Designing a nanobody against a deoxyribosyltransferase

The nanobody covers a mixed surface on this deoxyribosyltransferase: one face of a helix, neighboring strands with exposed aromatic and aliphatic side chains, and largely polar loops that include the end of the chain. All structures here are models, and every effect on binding is a prediction from assessing them, with nothing measured.

Target sequence: MKIFISQPMQNKTDAEILAERERAIKAAKAKWGDDVEALESFFQGAPAEAKPLWFLGESLKVMADAGAVIVCKGWSNARGCKVEIVAAEAYKLPVFFMIGNKVYEFNE

Starting nanobody: QVQLQESGGGLVQAGGSLRLSCAASGRTNSDGSMGWFRQAPGKEREFVAAVTSLVDRSYYADSVKGRFTISRDNAKNTVFLQMNSLKPEDTAVYYCAGDGVSPNDDGGDFFDYWGKGTQVTVSS

Here is the predicted structure of the unmutated complex.
């Protein structure tokens, strides 16, 4: 199963971003087994001049291949995550929220 | 700052119902989640239910699906947990929790703000 990881990036180090991604992958594997593939949604080394909207556009293209979206803590203060969640809902991609080390699906 | 005040806890017989309320005051996150956790003696705190304002969705722990319903008022400052078909295993302190607004960190764990908790005791 391919997953898209929606996670806050602003004011985070690359190490923090990768650690949070690893937690989400571990939780997804606990739910769906080792046959989980995390889509590339982390953009290391992007020029500082690239505007946030450009990165969001790239994330949405990647999300188009997902079977599920995993939303990490802090999403409600991250504009990119909120857009990704709304897009996933609108196009009927299953959305799961990280709470602790587990994922929970919307009930409806 | 956000302050959360729980109410509605108490003693009830197995099979009974209770309705918990959580009133939020202060700078709430209009898009975020509010919900409930519980902790029984000698156990780790566990997630119960939450509702997310951004897309108006709720989600539940497996142990309470079909028995508990989370909802909120029109102003989105109060969250309710309707607990039906209660079991002795539901005995715990129930904590309200919610997302806050933070320019650099969202609280680190699960939710940013926590209430003081309300006791629910289900007798056999």
């Amino acid at each position: 199963m391919k997953i898209f990881i929606s996670q806050p990036m602003q004011n985070k180090t690359d190490a923090e971003i990768l650690a949070e991604r690893e937690r989400a992958i571990k939780a997804a594997k606990a739910k769906w087994g080792d046959d989980v593939e995390a889509l590339e949604s982390f953009f290391q080394g992007a020029p500082a001049e690239a505007k946030p909207l450009w990165f969001l556009g790239e994330s949405l293209k990647v999300m188009a291949d997902a079977g599920a979206v995993i939303v990490c803590k802090g999403w409600s203060n991250a504009r990119g995550c909120k857009v990704e969640i709304v897009a996933a809902e609108a196009y009927k991609l299953p959305v799961f929220f990280m709470i602790g080390n587990k994922v929970y699906e919307f009930n409806e | 700052q956000v302050q959360l005040q729980e109410s509605g806890g108490g003693l009830v017989q197995a099979g009974g119902s209770l309705r918990l309320s959580c009133a939020a005051s202060g700078r709430t996150n209009s898009d975020g989640s509010m919900g409930w956790f519980r902790q029984a003696p000698g156990k780790e705190r566990e997630f119960v239910a939450a509702v997310t304002s951004l897309v108006d969705r709720s989600y539940y722990a497996d142990s309470v699906k079909g028995r508990f319903t989370i909802s909120r008022d029109n102003a989105k400052n109060t969250v309710f947990l309707q607990m039906n078909s209660l079991k002795p295993e539901d005995t715990a302190v129930y904590y309200c929790a919610g997302d806050g607004v933070s320019p650099n960190d969202d609280g680190g764990d699960f939710f940013d703000y926590w209430g003081k908790g309300t006791q629910v005791t289900v007798s056999s």

Residues are numbered sequentially along each chain, without an antibody numbering scheme. Mutations are always in the nanobody, and each trial is built on and compared with the reference, the best design so far.

Trial 1. What do Asp99 to Glu, Gly100 to Ala and Pro103 to Phe do in CDR3? Asp99 packs against and hydrogen-bonds to target Ser76, the Gly100 backbone bonds to target Asn77, and Pro103 has no steady contact. Prediction: the set is computed to be strongly unfavorable. Both hydrogen bonds survive, the packing on Ser76 goes, and Phe103 finds no partner. These small changes do not explain so large a loss.

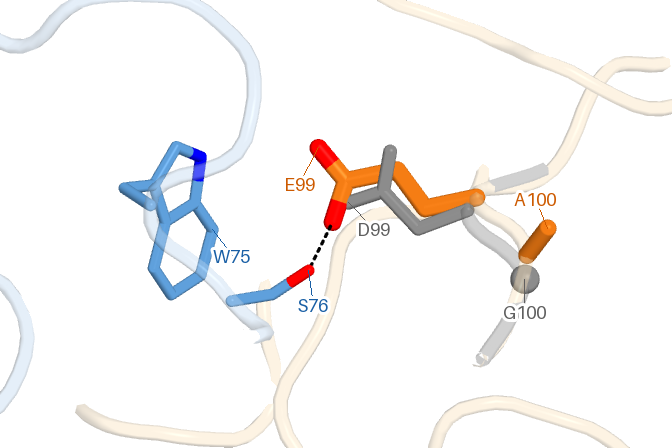
Asp99 to Glu and Gly100 to Ala near target Trp75 and Ser76, with old side chains gray, new ones orange and target residues blue. Each close-up shows one of several predicted models, with close polar atoms joined by dashes; only those that persist from model to model count as bonds in the text.

Trial 2. How does Gly100 to Glu fare alone? The glycine's contact is its backbone hydrogen bond to target Asn77. Prediction: the mutation is expected to hurt. Glu100 only grazes Asn77, and nanobody Gly108 loses its backbone bond to target Lys73. The loop may depend on glycine's small size or flexibility.

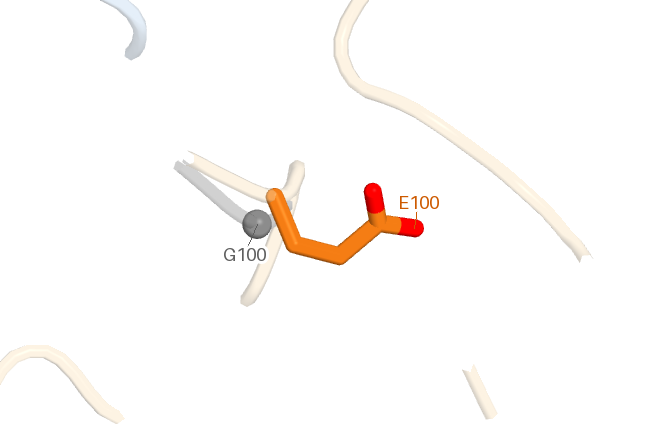
Gly100 to Glu, with no target residue near enough to draw.

Trial 3. What happens with Tyr59 to Thr in CDR2? The tyrosine lies against target Phe97, Ile99, Tyr104 and Phe106. Prediction: threonine is predicted to improve binding and enters the reference. It keeps Tyr104 and Phe106 and hydrogen-bonds to the target's Glu105 backbone. Nanobody Ala50 now meets target Phe106, and Ser58 and Tyr60 reach target Glu108, although Val55 loses some packing. The shorter side chain probably lets CDR2 settle against the target's tail.

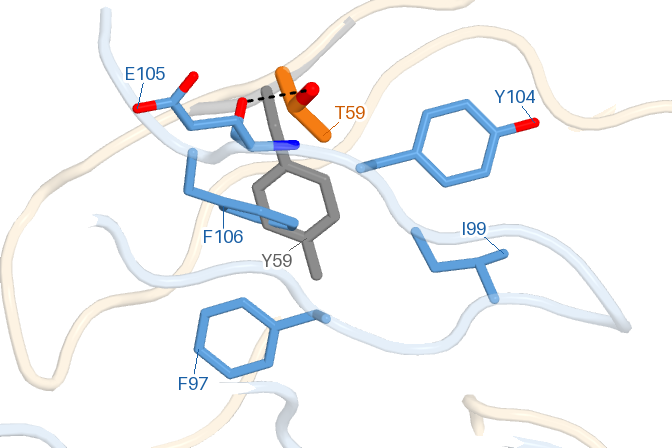
Tyr59 to Thr beside target Phe97, Ile99, Tyr104, Glu105 and Phe106.

Trial 4. What about Ser58 to Tyr with Pro103 to Phe? Ser58 pairs backbone to backbone with target Asn107 and Glu108, while Pro103 just brushes target Asn77. Prediction: together they are expected to hurt badly. Tyr58 keeps only the Asn107 bond, nanobody Tyr60 also loses Glu108, and Phe103 has no lasting contact. A disturbed tail pairing may contribute, but neither mutation is tested alone.

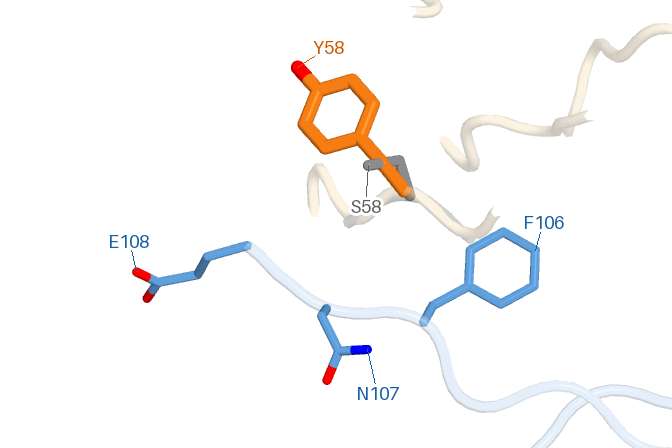
Ser58 to Tyr beside target Phe106, Asn107 and Glu108.

Trial 5. How do Thr59 to Tyr and Asp99 to Gln compare with the reference? Thr59 touches target Tyr104 and Phe106 and bonds to the Glu105 backbone; Asp99 bonds to target Ser76. Prediction: the pair is computed to be unfavorable. Tyrosine regains its broad packing, but the Glu105 bond and the contacts with target Glu108 disappear, mirroring trial 3. Gln99 trades the Ser76 bond for packing on target Trp75, which may add to the cost.

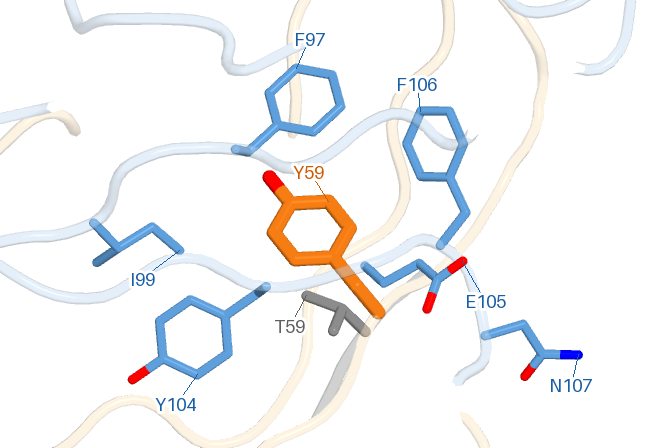
Thr59 to Tyr among target Phe97, Ile99, Tyr104, Glu105, Phe106 and Asn107.

Trial 6. What follows from Ser33 to Tyr, Thr59 to Met and Pro103 to Thr? Ser33 in CDR1 and Pro103 skim target Trp75 and Asn77 respectively, and Thr59 holds the target's 104–106 stretch. Prediction: the combination is predicted to impair binding. Tyr33 gains target Trp75 and Phe97, Met59 packs much as tyrosine did, and Thr103 makes no steady contact. Hydrogen bonds to the backbone of target Ser76, Glu105 and Glu108 are lost, perhaps outweighing the added packing.

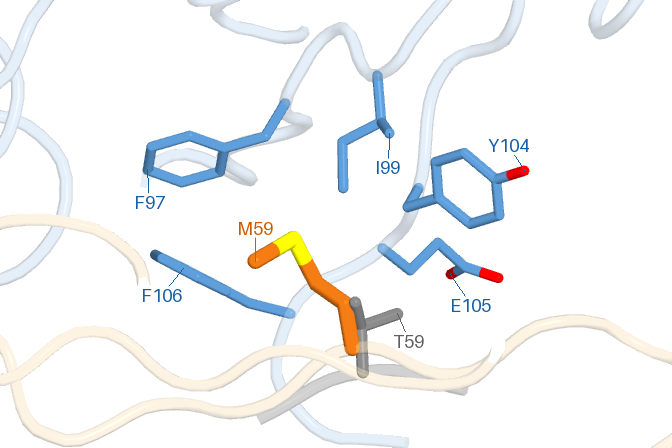
Thr59 to Met near target Phe97, Ile99, Tyr104, Glu105 and Phe106.

Trial 7. What is the effect of Ala50 to Tyr with Phe110 to Val? Ala50 in CDR2 rests on target Phe106, and Phe110 in CDR3 on target Trp75, Phe97 and Ile99. Prediction: a large impairment of binding is predicted. Tyr50 meets Ile99 instead of Phe106, Val110 hardly reaches the target, and nanobody Ser58 and Tyr60 release target Glu108. Crowding at one position and a gap at the other are both plausible causes.

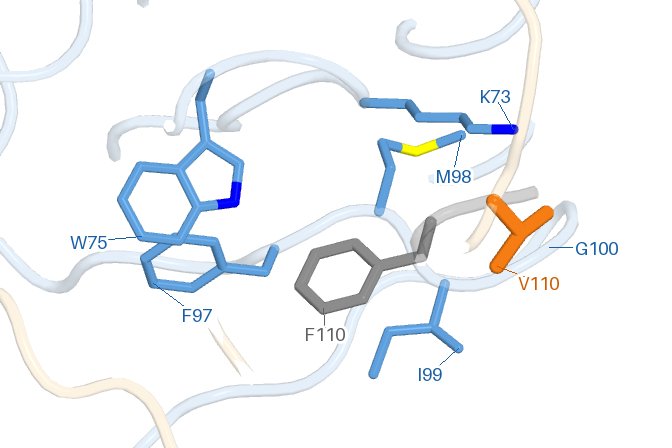
Phe110 to Val with target Lys73, Trp75, Phe97, Met98, Ile99 and Gly100.

Trial 8. Does Asp106 to Asn matter? This CDR3 aspartate has no steady contact with the target. Prediction: the mutation is computed to be about neutral, so the reference stands. Asparagine finds no partner either, suggesting that the negative charge contributes little here.

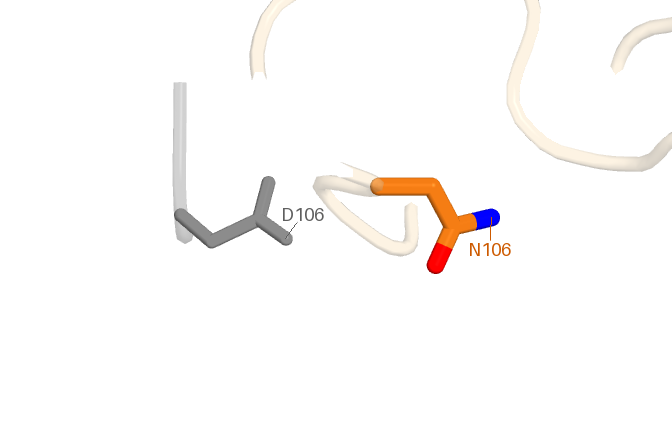
Asp106 to Asn, with the old nanobody overlaid on the new pose and no target residue within drawing range.

Trial 9. What comes of Thr52 to Val with Asp106 to Arg? Thr52 in CDR2 sits against target Trp75 and Phe106, while Asp106 has no regular partner. Prediction: the pair is expected to help, and both mutations carry forward. Val52 adds target Phe97, nanobody Val55 regains target Ile85, and Arg106 only brushes target Lys73. Replacing a hydroxyl with a methyl should suit these aromatic neighbors, though arginine's share cannot be separated.

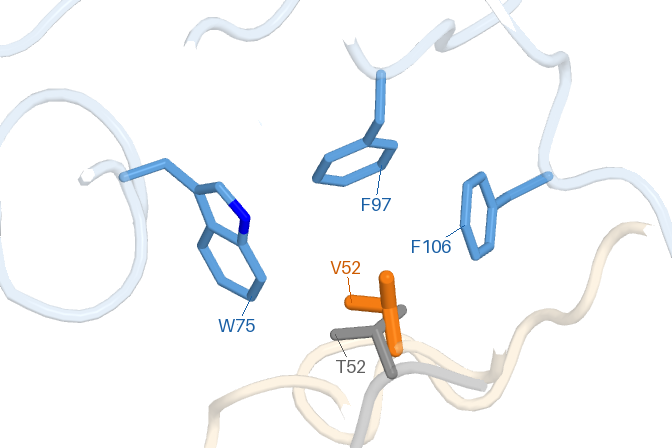
Thr52 to Val beside target Trp75, Phe97 and Phe106.

Trial 10. What does Asp31 to Glu do in CDR1? The aspartate forms a salt bridge with target Lys82. Prediction: binding is expected to stay about the same, and Asp31 remains. Glutamate keeps the bridge, although nanobody Asn29 loses a bond to target Asn77. Either acid seems able to reach the flexible lysine.

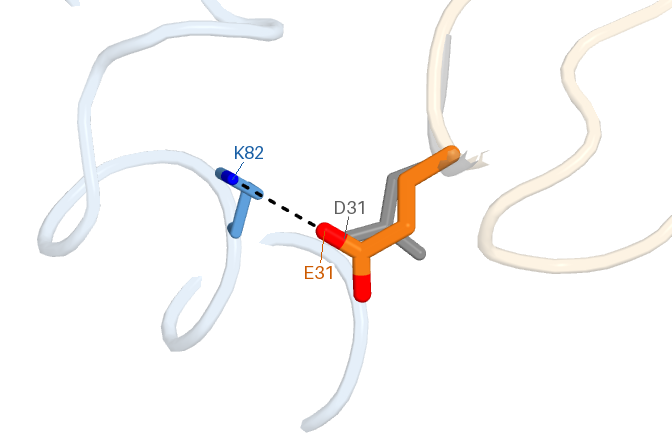
Asp31 to Glu next to target Lys82.

Trial 11. How do Val55 to Ile, Gly107 to Ser and Phe110 to Met fare? Val55 contacts Ile85 and Glu89 on the target helix, Gly107 has no steady partner, and Phe110 lies on target Phe97 and Ile99. Prediction: the trio is computed to be favorable and joins the reference. Ile55 keeps the same partners, Ser107 stays free, Met110 packs against target Trp75 and Phe97, and nanobody Arg57 gains target Asn107. A closer hydrophobic fit is plausible, but no single mutation can take the credit.

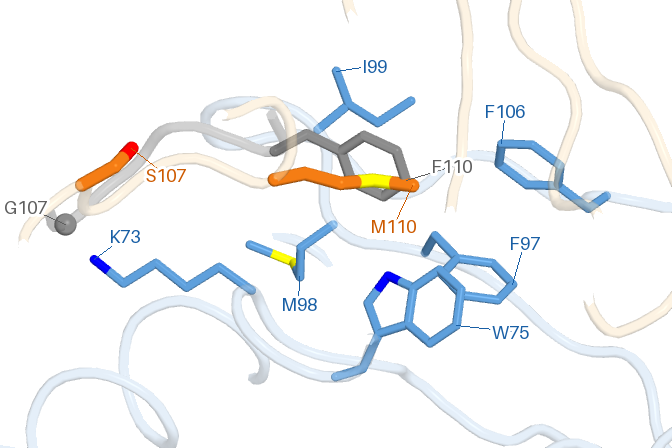
Phe110 to Met and Gly107 to Ser with target Lys73, Trp75, Phe97, Met98, Ile99 and Phe106.

Trial 12. What happens with Asp99 to Phe? The aspartate hydrogen-bonds to target Ser76. Prediction: phenylalanine is predicted to impair binding. It packs against target Trp75, but the Ser76 bond goes, as does the bond from nanobody Gly100 to target Asn77. This polar loop seems to favor a short hydrogen-bonding side chain over a ring.

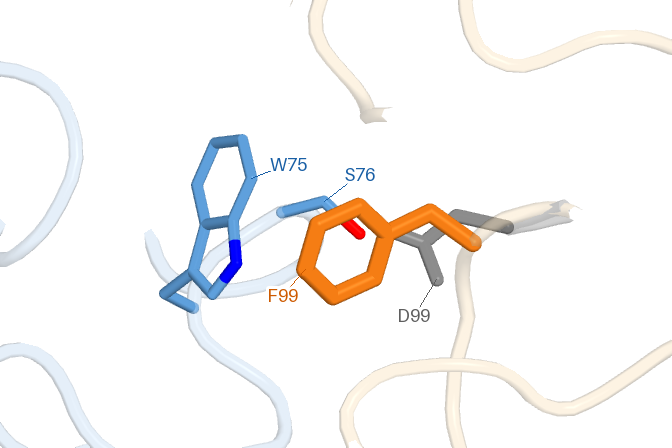
Asp99 to Phe near target Trp75 and Ser76.

Trial 13. What about Asp31 to Glu, Ser58 to Thr and Asp99 to Lys? The old residues engage target Lys82, the Asn107–Glu108 backbone and Ser76, respectively. Prediction: these three are expected to hurt. Glu31 and Thr58 preserve the salt bridge and backbone pairing, but Lys99 scarcely touches the target and nanobody Gly100 loses target Asn77. Lysine is the likeliest cause, given trials 10 and 12, though it is not isolated.

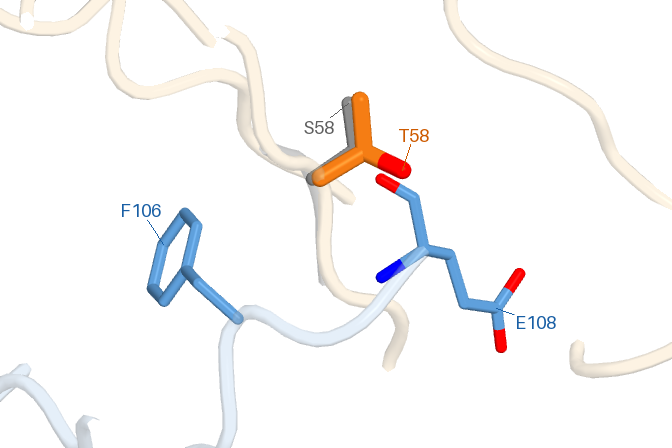
Ser58 to Thr beside target Phe106 and Glu108.

Trial 14. How does Ala50 to Leu fare? The alanine's methyl touches target Phe106. Prediction: leucine is computed to be unfavorable. It adds target Ile99, but nanobody Ser58 and Tyr60 lose target Glu108, and Met110 loses target Phe97. The same Glu108 contacts vanished with Tyr50, suggesting that bulk here pushes CDR2 off the tail.

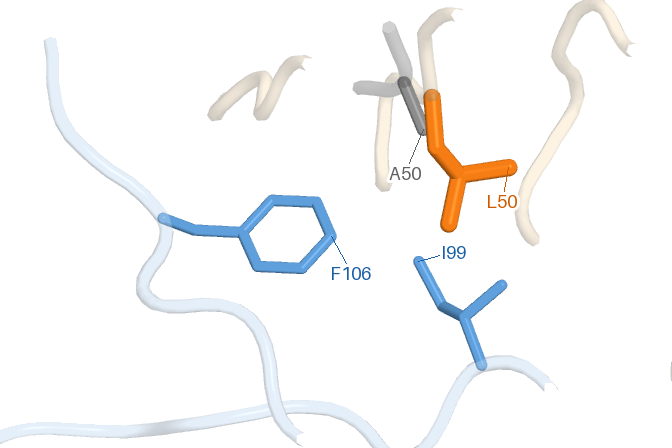
Ala50 to Leu near target Ile99 and Phe106.

Trial 15. What do Thr59 to Glu and Gly100 to Pro do? Thr59 packs on target Tyr104 and Phe106 and bonds to the Glu105 backbone; Gly100 bonds to target Asn77. Prediction: the pair is predicted to impair binding severely. Pro100 retains its bond, while Glu59 keeps the packing without the hydrogen bond. An acid beside the target's glutamates could be costly, as could a stiffened CDR3.

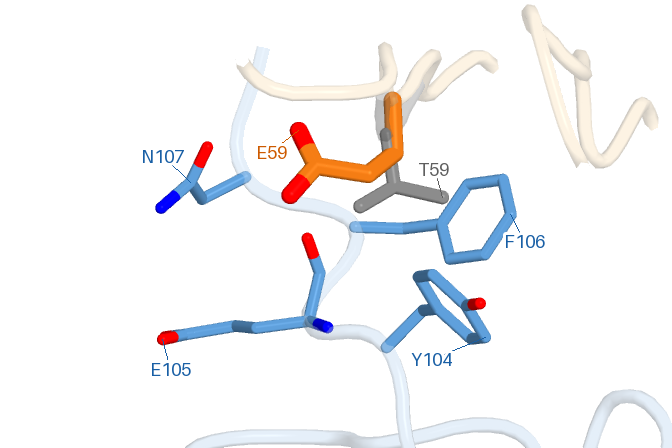
Thr59 to Glu beside target Tyr104, Glu105, Phe106 and Asn107.

Trial 16. What is the result of Asn29 to Gly with Thr59 to Gln? Asn29 in CDR1 hydrogen-bonds to the side chain and backbone of target Ser76, and Thr59 again holds the target's 104–106 stretch. Prediction: this pairing is expected to hurt. Gln59 keeps threonine's contacts and adds a bond to target Glu108, whereas Gly29 lets go of Ser76. That loss may be the cause, leaving glutamine's own effect unresolved.

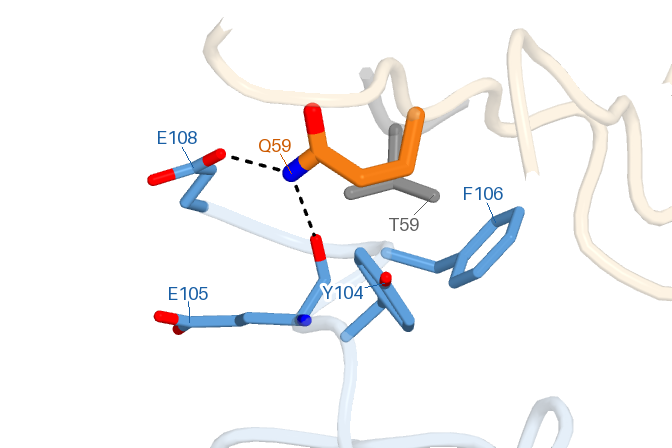
Thr59 to Gln with target Tyr104, Glu105, Phe106 and Glu108.

Trial 17. Does Val51 to Ile make a difference? This CDR2 valine makes only glancing contact with target Phe106. Prediction: the effect is computed to be roughly neutral, and valine stays. Isoleucine is just as peripheral, so its extra carbon probably has little to pack against.

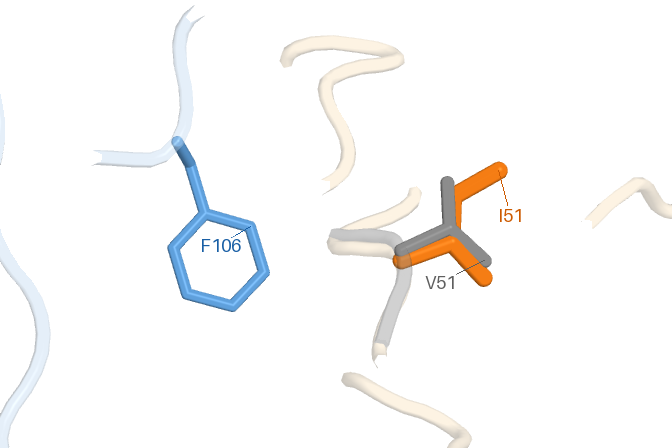
Val51 to Ile near target Phe106.

The best design is the reference from trial 11, carrying Thr52 to Val, Val55 to Ile, Tyr59 to Thr, Asp106 to Arg, Gly107 to Ser and Phe110 to Met. It is predicted to bind far better than the starting nanobody, with a confidently modelled interface.

Final nanobody: QVQLQESGGGLVQAGGSLRLSCAASGRTNSDGSMGWFRQAPGKEREFVAAVVSLIDRSTYADSVKGRFTISRDNAKNTVFLQMNSLKPEDTAVYYCAGDGVSPNDRSGDMFDYWGKGTQVTVSS

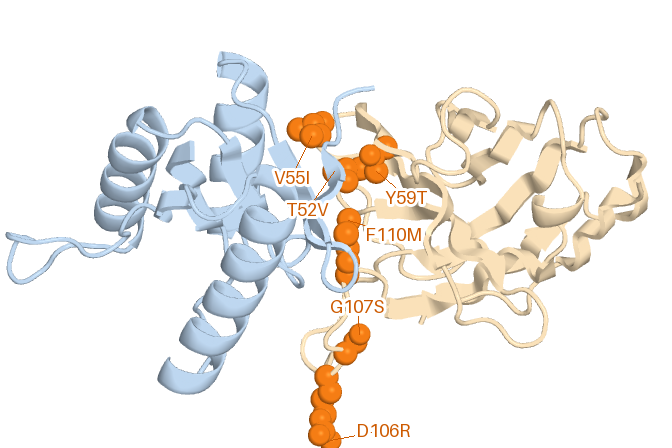
The final complex, with the target pale blue, the nanobody pale orange and side chains that differ from the start as orange spheres.

What does this target want from a binder? The predictions favor moderately sized nonpolar side chains against its Trp75, Phe97 and Phe106, supplied by nanobody Ala50, Val52 and Met110. Nanobody Leu54 and Ile55 cover the helix, while framework Phe37 and Phe47 meet target Ile99. Along the target's tail, the predictions favor threonine at nanobody position 59, with Ser58 pairing to the backbone.

Around this center, the favored design keeps its polar partners: nanobody Asn29 and Asp99 for target Ser76, Gly100 for target Asn77, an acid at 31 for target Lys82, and Arg57 for target Glu89. The predictions argue against bulk at nanobody position 50, tyrosine at 59, and replacing Asp99 or Gly100. Extra packing repeatedly fails to pay off when hydrogen bonds to the target's loops are lost along the way.